A leucine on an exposed helix, with a glycine one turn before it and a phenylalanine one turn after, marked this site on Migration and invasion enhancer 1. Variants of a 75-residue helical minibinder were ranked against it, each built from and compared with the best design so far. All structures and outcomes were computed, not measured.

Target sequence: MVKVEVEYCGVCNFSGQCHLLREFLLASSPDLDISCHKGRRGSFEVAIDGQLVHSKLSCLAFPQHASVLAQVQKAERGEPVEKVLEQPIKDCVVM

Starting binder: SYARIVRRYITDIVRSMRKEMSPDAVHNARNMLVGGRESGNLLKYALNLIMEDYPHISDRLKRKMREFIKVLEQQ

The predicted pose of the binder on its target:
Amino acid sequence: MVKVEVEYCGVCNFSGQCHLLREFLLASSPDLDISCHKGRRGSFEVAIDGQLVHSKLSCLAFPQHASVLAQVQKAERGEPVEKVLEQPIKDCVVM
Amino acid sequence: SYARIVRRYITDIVRSMRKEMSPDAVHNARNMLVGGRESGNLLKYALNLIMEDYPHISDRLKRKMREFIKVLEQQ
Repeated sequence: MVKVEVEYCGVCNFSGQCHLLREFLLASSPDLDISCHKGRRGSFEVAIDGQLVHSKLSCLAFPQHASVLAQVQKAERGEPVEKVLEQPIKDCVVM
Repeated sequence: SYARIVRRYITDIVRSMRKEMSPDAVHNARNMLVGGRESGNLLKYALNLIMEDYPHISDRLKRKMREFIKVLEQQ
């Protein structure tokens, strides 16, 4: 069974980000063991079977949900996991 | 079409959020919408979480978010 652990910034209100990721992953992998816990300021750190695949502390972005799922599915097949793709940090939605 | 409607609602909601929410709050909420846009169910979940996490946003903004939820339910 693949385990996903997410450390998130509680004071930043990133718990909703974790709930959203969890909802997305469980829709495709309903038996996934995923946990969210509060941690460092500014954090959103995703580990799959103990291996860090995303660090908002390092890249300043949230991970793409589909990229996290792709790595979970690799872990389910016993394949090595890799770093996930990031969501765009800036998007010109105004003006 | 669906993709154009979704983009229009997200763009309008983010613009409204910038008028009444702090930059850090807008960053978090906008990224929940970006992350959720992969499906209508995920977008609805994100919109409800935003209203729960930022309960003091204006009634006008909440109505816009609820309007978007109704549009998503028509899929």

### Round 1: position 46

With A46->I, the binder was predicted to bind less readily. The alanine in its third helix had rested against target L20, and the isoleucine variant could not be placed with confidence. A larger, branched side chain probably did not fit there.

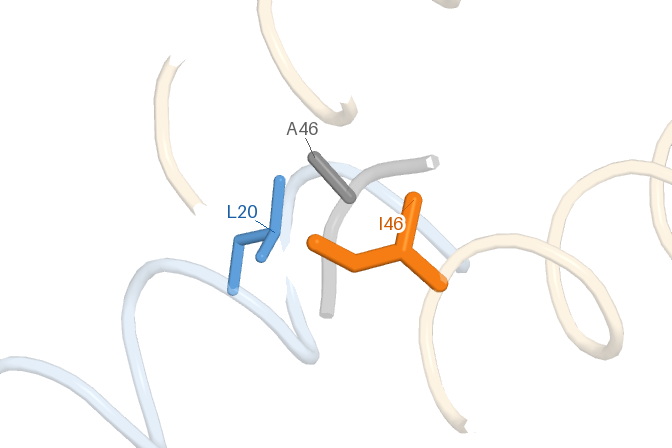
A46->I beside target L20, with the old side chain gray, the new one orange and target residues blue. Each close-up shows one of several predicted models, with close polar atoms joined by dashes; the text goes by what most predictions agree on, which may be fewer bonds.

### Round 2: positions 14 and 45

As a result of V14->L/Y45->R, predicted affinity fell. Binder V14 had no consistent target contact, while Y45 lay across target H19, L20 and E23. No reliable complex emerged. Arginine may have covered that leucine poorly, though either substitution could have been responsible.

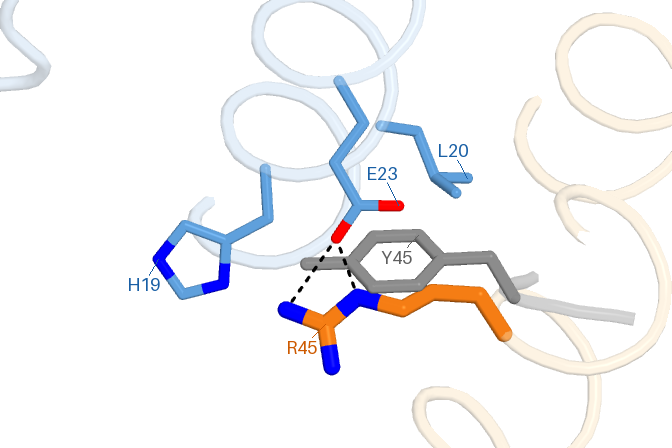
Y45->R with target H19, L20 and E23.

### Round 3: positions 15 and 38

Next came R15->M/E38->D, which worsened modelled binding. Binder R15 had no regular partner on the target, whereas E38, in a loop, leaned on target F24. The shorter aspartate might not have reached that ring, but the variant's placement was too uncertain to tell.

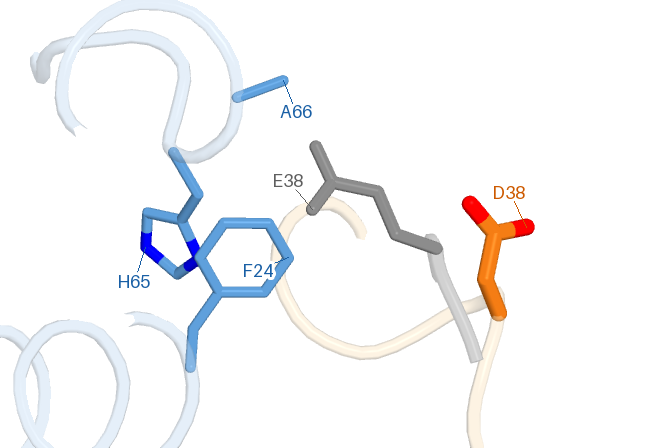
E38->D with target F24, H65 and A66.

### Round 4: positions 15 and 49

R15->Q/L49->Q was unfavorable for predicted binding and left the docking unresolved. Binder L49 had covered target G16. Glycine leaves a shallow patch on a helix that suits a nonpolar partner, so a polar amide was plausibly a poor match, although its effect was not isolated.

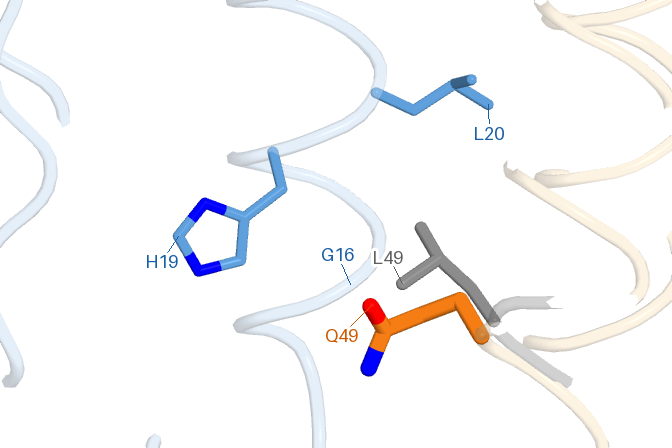
L49->Q with target G16, H19 and L20.

### Round 5: position 15

Carrying R15->N alone, the binder was expected to bind less readily. It had no dependable binding mode, a result the contacts did not explain, since R15 had not steadily engaged the target. Asparagine is a poor helix former and may have unsettled the first helix.

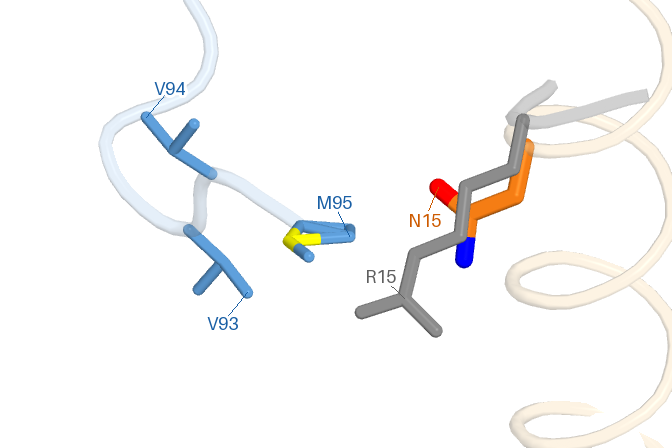
R15->N with target V93, V94 and M95.

### Round 6: positions 15 and 31

With R15->L/N31->M, computed affinity was neither clearly gained nor lost. Binder L15 reached target V94, and M31 sat against target F62 as the asparagine had. The added nonpolar contact brought no net benefit, so the starting design stayed in place.

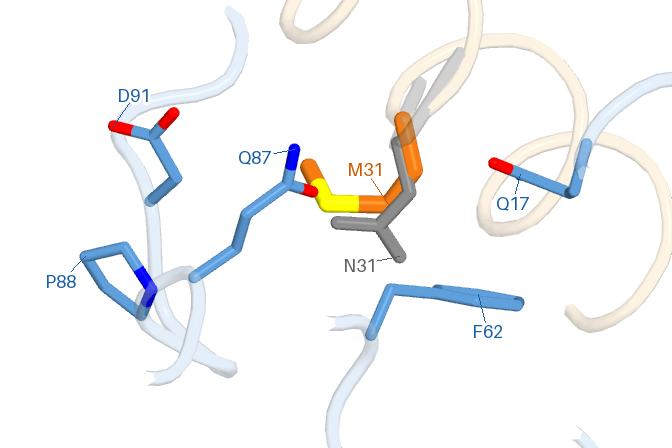
N31->M with target Q17, F62, Q87, P88 and D91.

### Round 7: positions 30 and 45

Consider R30->W/Y45->L, which greatly improved predicted binding. In the binder's second helix, R30 had formed a salt bridge with target D91, whereas tryptophan lay against both D91 and C92. Binder L45 kept the tyrosine's contacts with target H19, L20 and E23, and binder L49 now touched H19 too.

Exposed salt bridges often contribute little, so a broad ring may have served better, while the smaller leucine may have let the third helix settle closer. Neither substitution was tested alone, and both were carried forward.

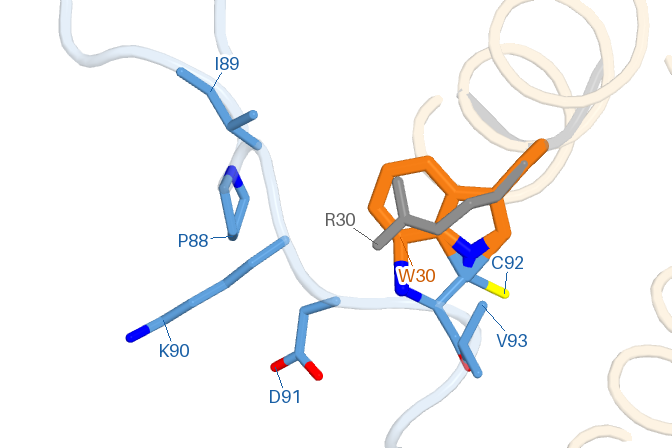
R30->W beside the target stretch from P88 to V93.

### Round 8: positions 32 and 49

M32->E/L49->F was strongly unfavorable for modelled binding, and no credible complex formed. Binder M32 had covered target G16, Q17 and L20, with L49 alongside on target G16 and H19. Burying a charge and wedging in a rigid ring could each have disrupted such close packing.

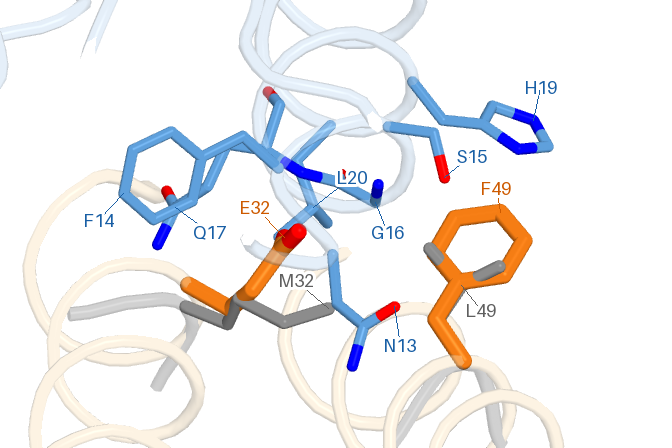
M32->E/L49->F overlaid on the earlier design's pose, near target G16, Q17, H19 and L20.

### Round 9: positions 28 and 53

Given N28->E/D53->L, the binder was predicted to bind far less readily and could not be docked reliably. Binder N28 had hydrogen-bonded to target Q17 and the N13 backbone while resting on F14. Binder D53 only grazed target N13, S15 and G16. Glutamate is longer than asparagine and lacks its side-chain hydrogen-bond donor, making position 28 the likelier, though unproven, cause.

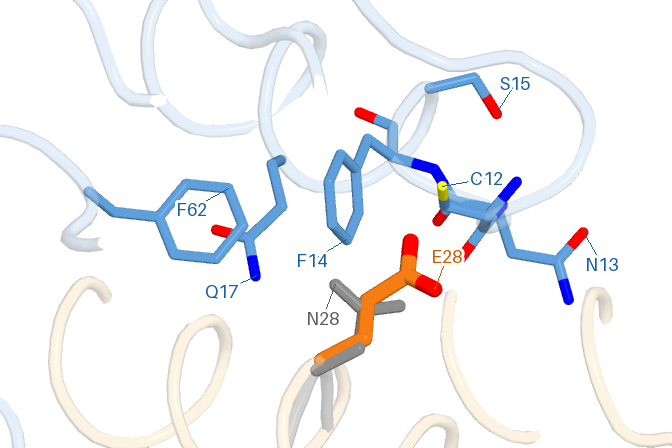
N28->E overlaid on the earlier design's pose, near target N13, F14 and Q17.

### Round 10: position 7

As a result of R7->V, predicted affinity dropped. Binder R7 had lain against target M95, but valine made no lasting contact, and binder L42 lost touch with target E23. Valine's short reach or its weaker preference for helices might account for this.

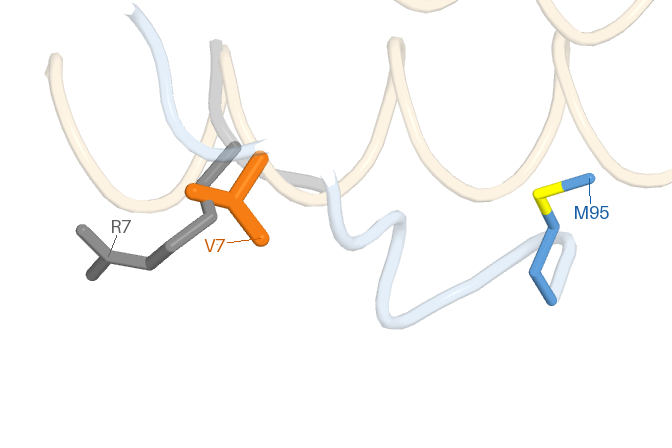
R7->V with target M95.

### Round 11: positions 45 and 54

Then came L45->N/Y54->L, which sharply worsened computed binding. Binder L45 had spanned target H19, L20 and E23, and loop residue Y54 had touched target N13. The variant had no trustworthy placement. A short polar residue over the target leucine was a plausible cause, but losing the tyrosine could also have mattered.

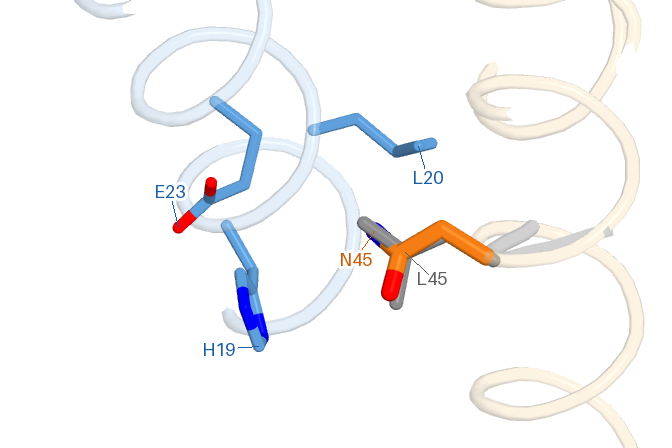
L45->N overlaid on the earlier design's pose, near target H19, L20 and E23.

### Round 12: position 31

N31->K was highly unfavorable for predicted binding. Lysine kept the contact with target F62 and even added a hydrogen bond to the backbone of target P88, while binder R7 parted from target M95. The cost of partly burying a charge may have outweighed the new bond.

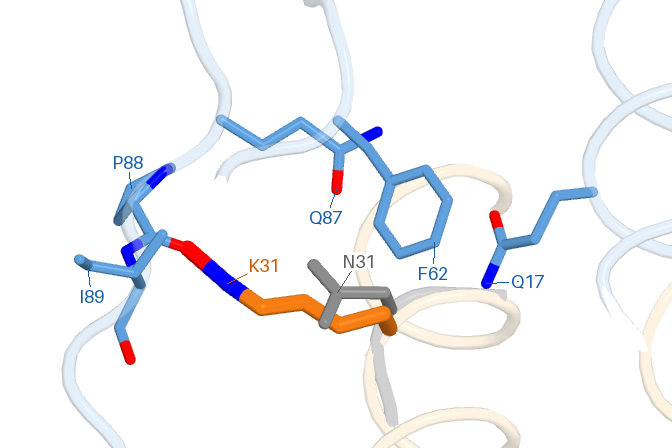
N31->K with target Q17, F62, Q87, P88 and I89.

### Round 13: position 36

With G36->A, the binder was predicted to bind far more readily. Contacts did not explain it: neither residue consistently touched the target, and binder R7 lost its contact with target M95. Alanine favors helices much more than glycine does, so it probably steadied the second helix. It was kept in the best design so far.

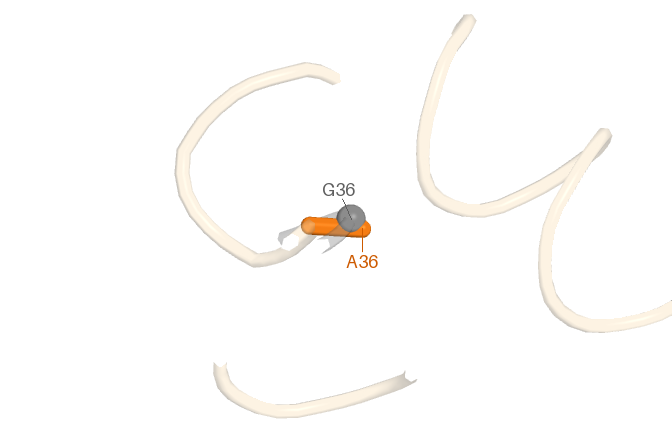
G36->A, with no target residue near enough to be drawn.

### Round 14: positions 31 and 54

Following N31->H/Y54->H, modelled affinity declined. Binder H31 still met target F62 but lacked the hydrogen bond that N31 now made to target Q87. Position 54 lost its faint contact with target N13, and binder V34 picked up target M95. The missing hydrogen bond may have mattered, though the two substitutions could not be separated.

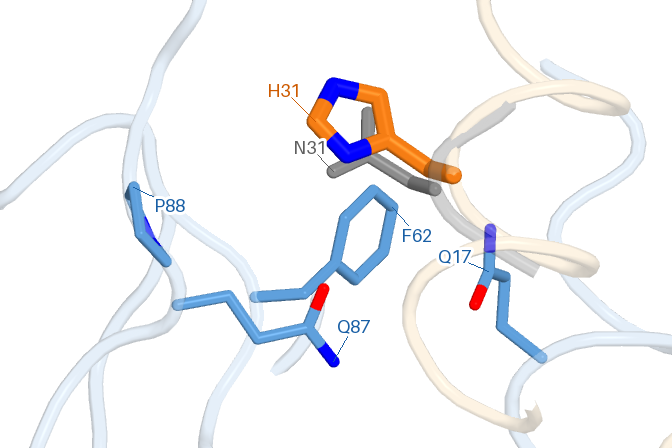
N31->H with target Q17, F62, Q87 and P88.

### Round 15: position 42

Take L42->N, which weakened predicted binding. The leucine had pressed against target E23 and F24, whereas asparagine merely brushed L20 and F24. That end of the target helix appeared to need a larger nonpolar partner.

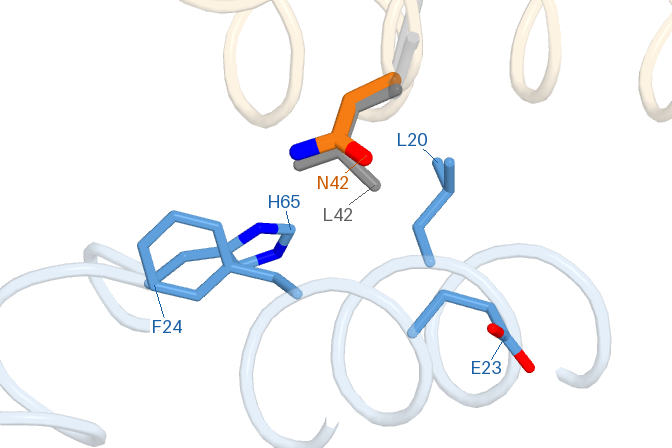
L42->N with target L20, E23, F24 and H65.

### Round 16: position 35

G35->Q was favorable for computed binding. Glycine had offered only a backbone hydrogen bond to target H65. Glutamine bonded to the backbone of target P63 and H65 and lay against H65 and Q87, its length apparently bridging a gap.

Elsewhere, binder H27, A36 and D53 gained contacts with target F62, L20 and N13, respectively. Binder W30 lost a contact with target K90, and N31 its bond to Q87. The substitution was carried forward.

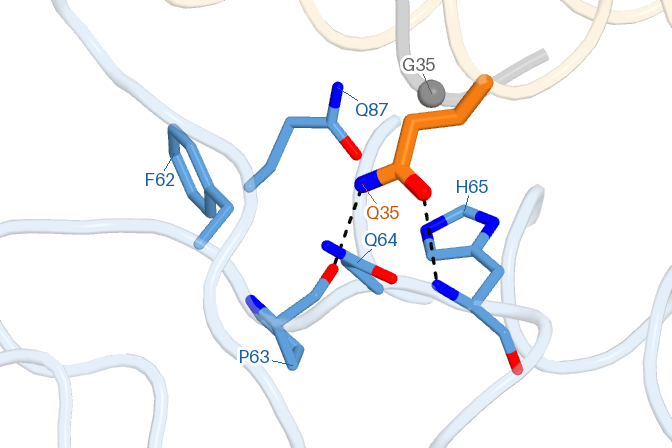
G35->Q with target F62, P63, Q64, H65 and Q87.

### Round 17: position 53

Bearing D53->L, the binder was expected to bind less readily. Leucine still touched target N13 but could not make aspartate's hydrogen bond to the backbone of target G16, a likely reason for the decline. Binder L45 gained target H19, while binder H27 and L49 lost target F62 and L20, respectively.

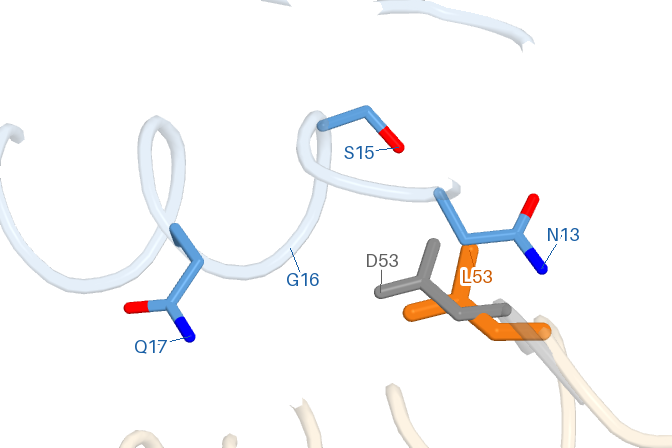
D53->L with target N13, S15, G16 and Q17.

### The resulting design

The best design overall carried R30->W/G35->Q/G36->A/Y45->L. Its predicted binding ranked far above the start's, and its interface was modelled with confidence.

Final binder: SYARIVRRYITDIVRSMRKEMSPDAVHNAWNMLVQARESGNLLKLALNLIMEDYPHISDRLKRKMREFIKVLEQQ

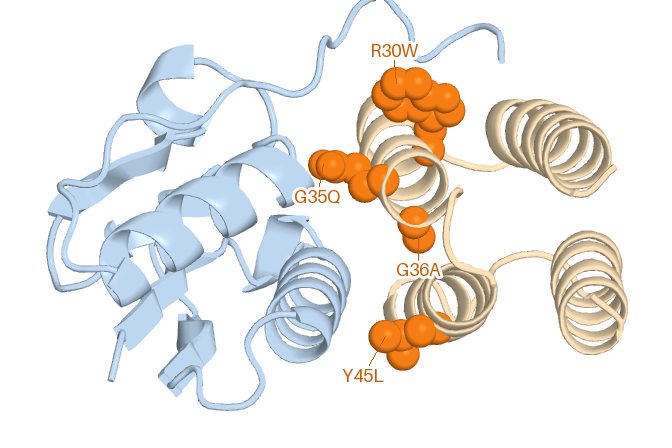
The whole final complex, with the target pale blue, the binder pale orange and side chains that differ from the start as orange spheres.

### What this target wanted

The predictions favored nonpolar cover over target G16, L20 and F24, supplied by binder M32, L42, L45 and L49, with small alanines at 36 and 46. Around that patch they favored polar groups able to reach the target backbone: binder N28 to N13, Q35 to P63 and H65, and D53 to G16. Binder N28 and N31 also bonded to target Q17, and W30, tested only together with L45, covered target D91 and C92.

Single substitutions argued against lysine at binder position 31, glycine at 35 or 36, isoleucine at 46, asparagine at 15 or 42, valine at 7 and leucine at 53. Paired substitutions suggested, less firmly, avoiding acidic residues at 28 and 32 and polar or charged ones at 45 and 49.